Side-chain replacements in a minibinder against a phosphotransferase IIA domain

The target was a mannitol/fructose-specific IIA domain of the phosphotransferase system, which bacteria use to take up and phosphorylate sugars. The binding site spanned helices, strands and loops, with a mixture of nonpolar and charged side chains.

Target sequence: MGALSGYLEARDILLGVQATGKRELFEMIGKHMEVAHDVPADSVASSLQRRELAGSTALGRGVAIPHARVKELDRIRLVYARLAPALSFDTPDGMAVSDVVALMVPAPATQDHLDVLAHVASLFSDQDFRKALHACQDPIQVKEVFERWPC

Starting binder, 73 residues: LEKIKKEIENTLKEAKREFDIRFTKTKKMIALFTRYFLLVTRFEWLIDRDDEKLFKDILKEAKEILKEVKAMN

This is the structural model for those sequences.
Amino acid sequence: MGALSGYLEARDILLGVQATGKRELFEMIGKHMEVAHDVPADSVASSLQRRELAGSTALGRGVAIPHARVKELDRIRLVYARLAPALSFDTPDGMAVSDVVALMVPAPATQDHLDVLAHVASLFSDQDFRKALHACQDPIQVKEVFERWPC
Amino acid sequence: LEKIKKEIENTLKEAKREFDIRFTKTKKMIALFTRYFLLVTRFEWLIDRDDEKLFKDILKEAKEILKEVKAMN
């Protein structure tokens, strides 16, 4: 298990995110990627938006996993954003989204990249994992949950 | 190979319409939608591969998902 924590630094954990909609959220993630990782903000935002237009990346139970190939990346990156307030995301269960985990991968994409996406989806399907994340009060605690989770 | 890819596209579009009509908050439906979600990305990210077995496998899974979502009440 190369734990997902290897793709997620503490600075990539954004708590208390106030976005008014999906487009603004993706722009905020893009700005973060530019500041933290020197990846063009517009490339990230447009890539996430393009995938979202092909079908909602919300999975239900308050979780969305926006994801995209970003040609300027040289490694897999995750951003975890906890939204306050939760956003409507065209969710399959009508529940507003408060947990956003964005997965960005280099182009061209590989099966290993798809396996990471499946792993993220599997972790967030676990109610105990979601509860552990919601108990965290700062990014270091969140990163520790990702590091120590037995999957 | 292009014929298989077109059939995948059509099957995934049909599956999307069925999810739009039939979605419920059940554990079974959410799991099925997650399979669909992952398959859509797998097809999109690997579309340029020259790998007939890959696309036959994707088509098979797409058809299984479509059958399952149609069978839900």

The binder met the target through its second helix and the loop preceding it. All structures here, and all gains, losses and ties, were computed rather than measured.

The first variant combined L38N and W45Y on the binder's second helix. Leu38 had rested against the target's Leu117 and Ala118, while Trp45 lay among target residues His67, Ala68, Arg69, Val105, Ala109, His113 and Leu114. Predicted binding was far weaker than for the starting design, and the binder could not be placed reliably. Both replacements removed nonpolar surface, a plausible cause, although their effects could not be separated.

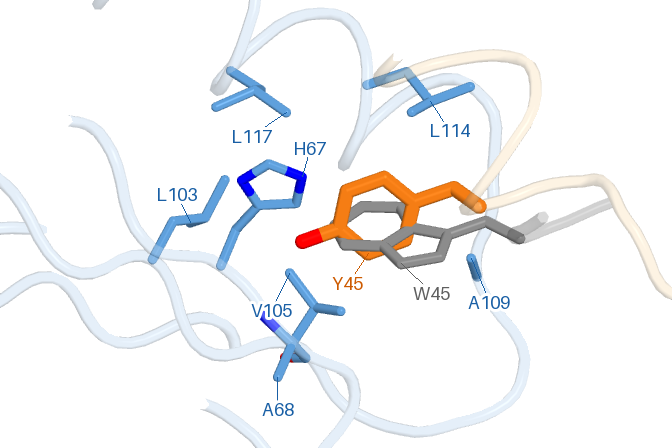
W45Y, with the old side chain in gray, the new one in orange, and target residues including His67, Val105 and Leu114 in blue. Each close-up shows one of several predicted models, with close polar atoms joined by dashes; the discussion ignores those that don't recur across predictions.

The starting design next received F23L and W45D. Besides the tryptophan, this changed the binder's loop residue Phe23, which had leaned on the target's Pro92 and Asp93. The pair was predicted to be strongly deleterious. Again there was no dependable bound structure, but a short, charged aspartate would be a poor substitute for a broad indole ring.

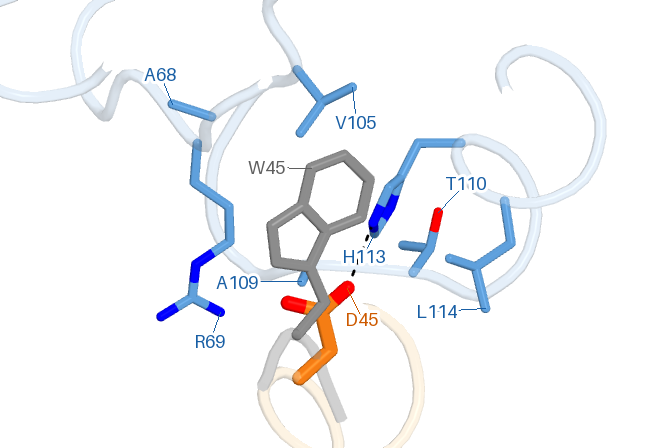
W45D among target residues including Arg69, Val105, His113 and Leu114.

E44G and L46T changed the binder positions on either side of Trp45. Glu44 had only grazed the target's Arg51 and Arg69, and Leu46 had touched its Leu114. By the model, this variant was less likely to bind than the start. Gly44 stayed marginally near Arg69, and Thr46 made no lasting contact. Losing the leucine contact may have mattered, as may introducing two residues that favor helices less.

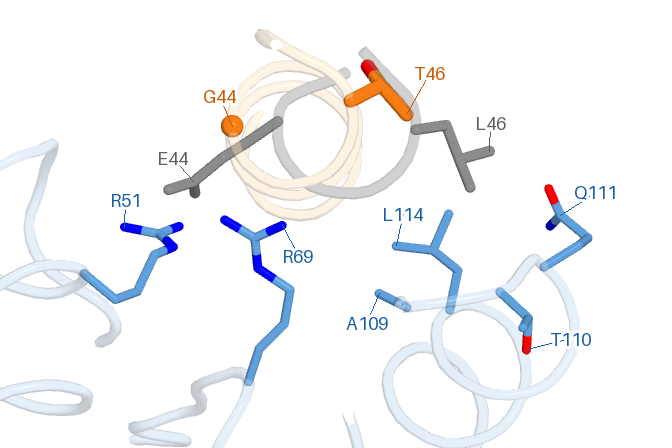
E44G and L46T, with target residues including Arg51, Arg69 and Leu114.

R42K was a single replacement in the second helix, where the binder's arginine had lain against the target's Leu114. Predicted binding was stronger, making this the best design so far. Lys42 touched the same leucine and kept the positive charge, so the contacts did not explain the gain.

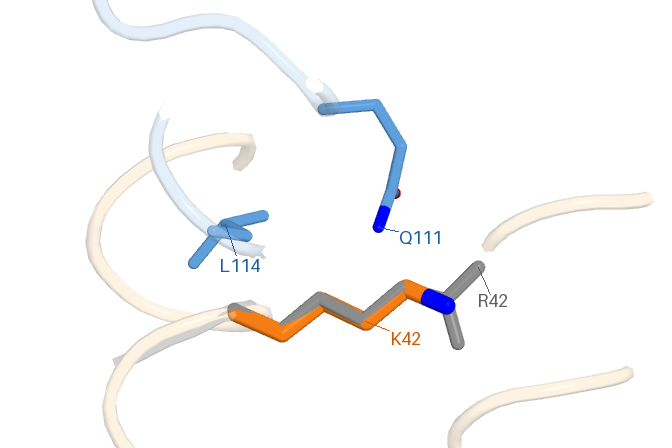
R42K beside the target's Gln111 and Leu114.

With Lys42 in place, the second helix received T41A and E44D. Thr41 had hydrogen-bonded to the target's Arg51 and His67 and sat against His67, Leu114 and Leu117, while Glu44 formed a salt bridge to Arg51 in this background. The pair was predicted to be beneficial, and both were carried forward. Ala41 only brushed His67 and the two leucines, and Asp44 made slight contact with the target's Arg51 and Arg69. Alanine's preference for helices may have helped, but the contacts offered no clear explanation.

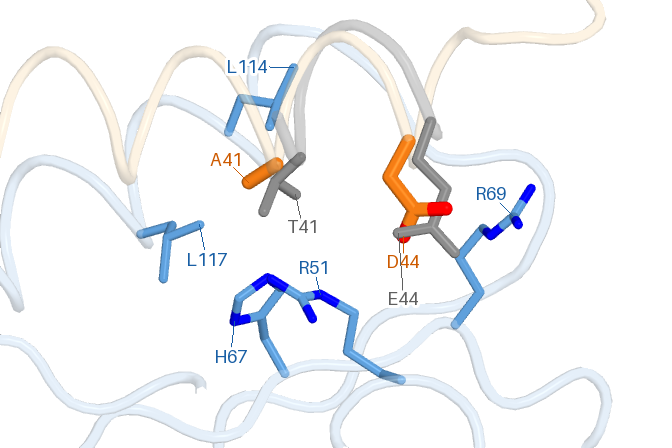
T41A and E44D, with the target's Arg51, His67, Arg69, Leu114 and Leu117.

K27Q and L38W followed on the same helix. Lys27 had just reached the target's Arg61, and Leu38 still met its Leu117 and Ala118. The model rated this variant much less likely to bind than the best design so far. Gln27 had no stable contact, whereas Trp38 kept both partners and added the target's Ala121. Other contacts shifted, with the binder's Ile30 leaving target Arg61 and its Phe33 leaving target Leu59. The bulky ring may have pushed the helix out of position.

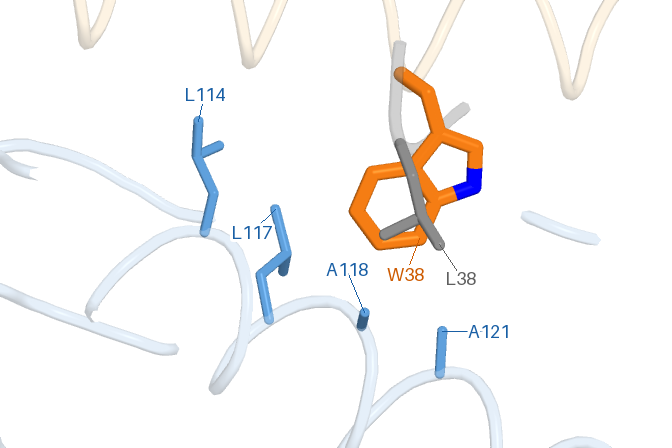
L38W facing the target's Leu114, Leu117, Ala118 and Ala121.

L38S, made alone, put a small polar residue where the binder's leucine met the target's Leu117 and Ala118. Predicted binding was far weaker. Ser38 retained only a glancing contact with Ala118. This variant isolated position 38 and suggested that the nonpolar face of that target helix needed covering by a side chain of suitable size.

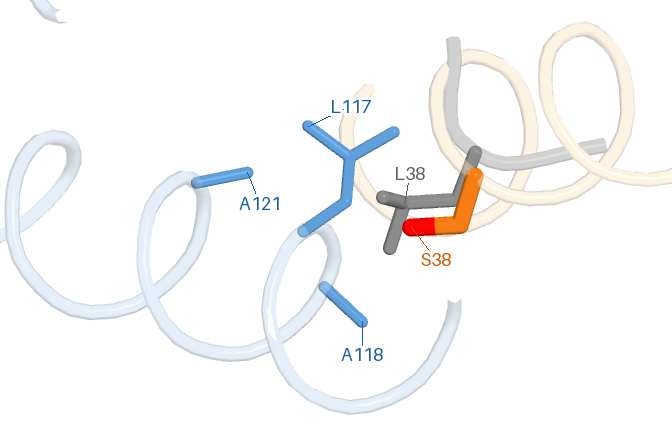
L38S near the target's Leu117, Ala118 and Ala121.

L46I exchanged another binder leucine, which touched the target's Leu114, for its isomer. The replacement was predicted to be deleterious. Ile46 held no steady contact, and the binder's Trp45 lost target Ala68, although new contacts appeared, including a salt bridge from binder Asp48 to target Arg69. Isoleucine branches closer to the backbone, which may have suited this end of the helix less well.

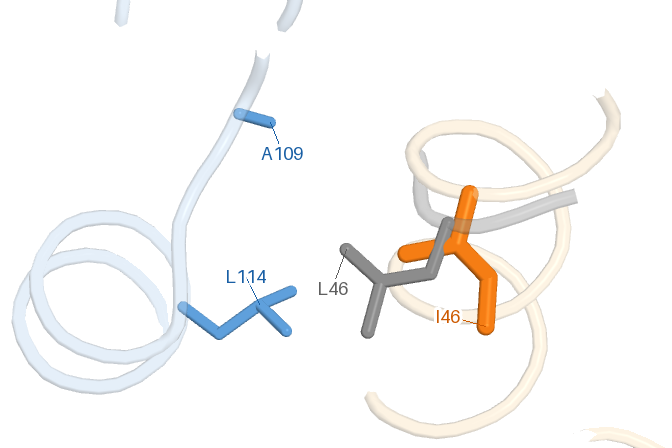
L46I with the target's Ala109 and Leu114.

W45E changed only the binder's tryptophan, which had spanned target strand residues such as His67, Leu103 and Val105 and the helical His113 and Leu114. By the model, binding became much less likely. Glu45 formed a salt bridge and a backbone hydrogen bond with the target's Arg69, but otherwise touched only its Ala109 and Leu114. The new polar interactions apparently could not repay the loss of so much buried ring surface.

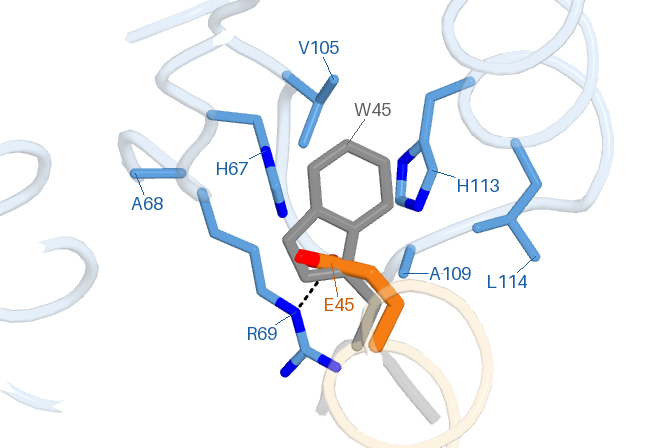
W45E among target residues including His67, Arg69, Ala109 and Leu114.

I30E and L46A altered opposite ends of the second helix, where Ile30 had contacted the target's Arg61 and Leu46 its Leu114. Together they were predicted to be neutral and were not kept. Glu30 stayed against Arg61 and added a salt bridge to it, while Ala46 lost touch with the target. A gain at one end may have offset a loss at the other, or both effects may have been small.

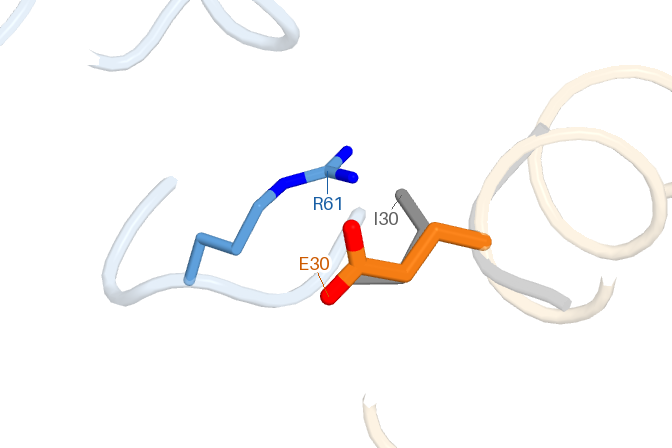
I30E next to the target's Arg61.

Another variant paired I30Y with Y36W. The binder's Ile30 had rested on target Arg61, while Tyr36, on the same helix, had no regular partner on the target. Predicted binding was stronger, and both replacements joined the best design so far. Tyr30 lay against the target's Gly60, Arg61 and Asp93 and hydrogen-bonded to Asp93, whereas Trp36 stayed out of contact. A ring with a polar tip plausibly suited these target loops, though an indirect contribution from Trp36 could not be excluded.

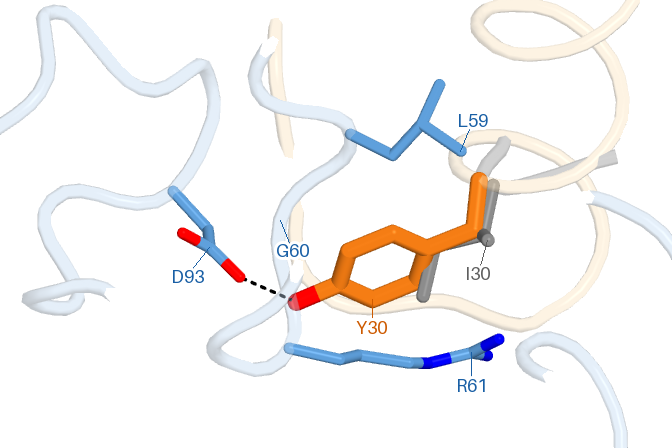
I30Y with the target's Leu59, Gly60, Arg61 and Asp93.

F23L and L38K were then made together. The binder's Phe23 had covered the target's Pro92 and Asp93, and its Leu38 the target's Leu117 and Ala118. The combination was predicted to be strongly deleterious. Leu23 kept only Asp93, and Lys38 only Ala118. Each had lost a nonpolar partner, and placing a charge beside the target's leucine probably added to the cost.

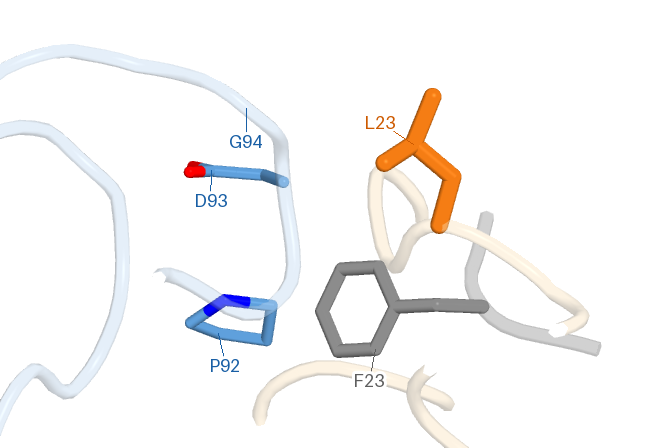
F23L by the target's Pro92, Asp93 and Gly94.

K25N replaced a binder loop lysine that had leaned against the target's Asp93. Predicted binding was essentially unchanged, and the lysine stayed. Asn25 only skimmed Asp93, while the binder's Ala41 gained contact with target His67. The lysine's contact seemed to contribute little, despite the opposite charges.

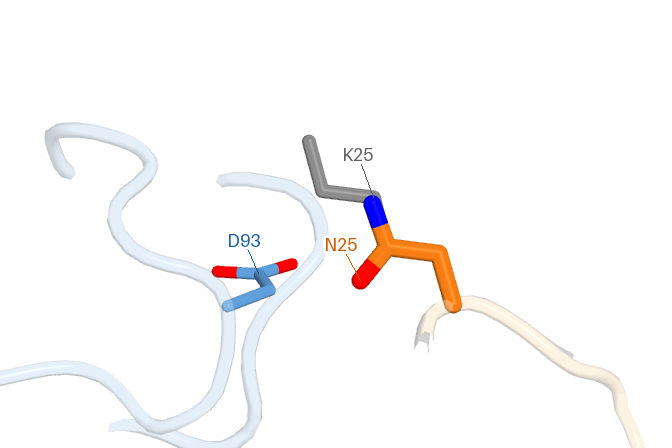
K25N beside the target's Asp93.

F23R and L38F revisited the binder residues lying over the target's Pro92 and Asp93 and its Leu117 and Ala118, respectively. This variant was far less likely to bind, by the model. Arg23 made only faint contacts along the target loop from Thr91 to Gly94. Phe38 kept Ala118 but traded Leu117 for the target's Leu114. Poor fit of the larger ring, loss of the phenylalanine against proline, or both could have been responsible.

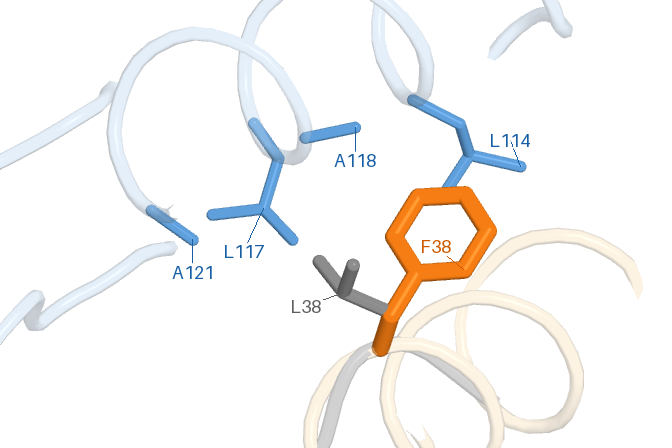
L38F opposite the target's Leu114, Leu117, Ala118 and Ala121.

K42R restored the binder's original arginine where Lys42 touched the target's Leu114. It came with R49L in the following loop, where Arg49 had brushed the target's Ala109 and Thr110. The pair was predicted to be neutral and was not adopted. Arg42 still met Leu114, and Leu49 had no persistent contact. Given the earlier R42K result, either lysine's advantage depended on the background or Leu49 compensated for its loss.

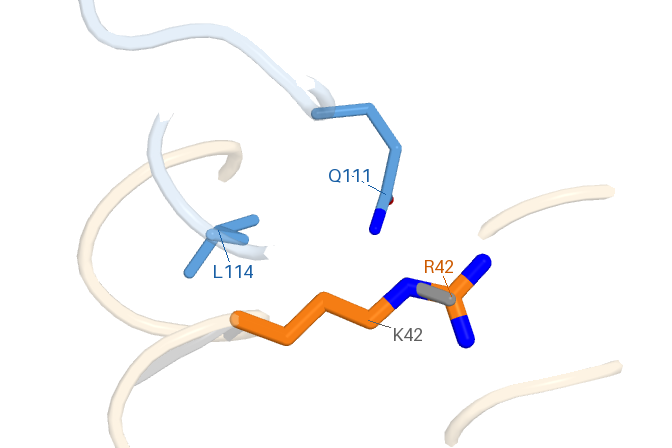
K42R with the target's Gln111 and Leu114.

E9A changed a residue in the binder's first helix that had no steady target contact, and the accompanying K25P changed the loop lysine against target Asp93. Predicted binding stayed about the same, so neither was retained. Neither new residue engaged the target, which again suggested that the Lys25 contact was dispensable.

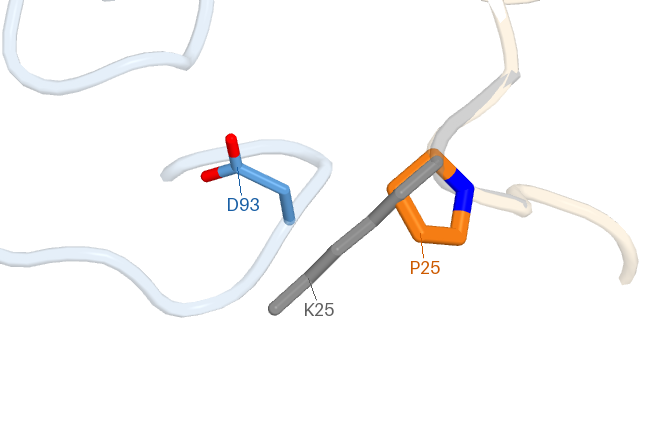
K25P near the target's Asp93.

The best design overall carried I30Y, Y36W, T41A, R42K and E44D. Its predicted binding was far stronger than that of the start, and its interface was modelled with confidence.

Final sequence: LEKIKKEIENTLKEAKREFDIRFTKTKKMYALFTRWFLLVAKFDWLIDRDDEKLFKDILKEAKEILKEVKAMN

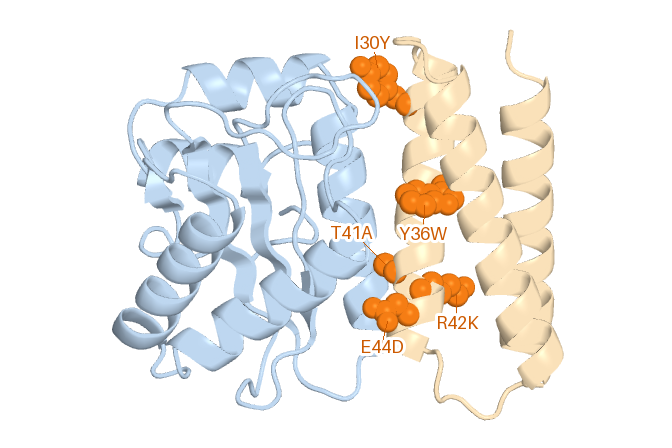
The whole final complex, with the target in pale blue, the binder in pale orange and the side chains that differ from the start as orange spheres.

Taken together, the predictions favored a binder helix with closely fitting nonpolar side chains. The clearest preferences were for Trp45 between the target's strands and its Leu114, and for Leu38 against its Leu117 and Ala118. Every variant that changed either was predicted to bind far more weakly. The binder's Phe23 on target Pro92 and Leu46 on target Leu114 also seemed worth keeping, on less decisive evidence. Its Phe33 and Phe37 covered the area around target Leu59 but were never varied.

Around that core, the favored binder had Tyr30 reaching the target's Arg61 and Asp93, a small Ala41, Lys42 against target Leu114, and Asp44, which formed a salt bridge with target Arg69 in the final model. Of these, only Lys42 was tested alone. Binder position 25 tolerated change. The predictions argued against polar, charged or aromatic residues at binder position 38, against beta-branched residues at 46, and against trading the tryptophan at 45 for a smaller side chain, even one that gained a salt bridge.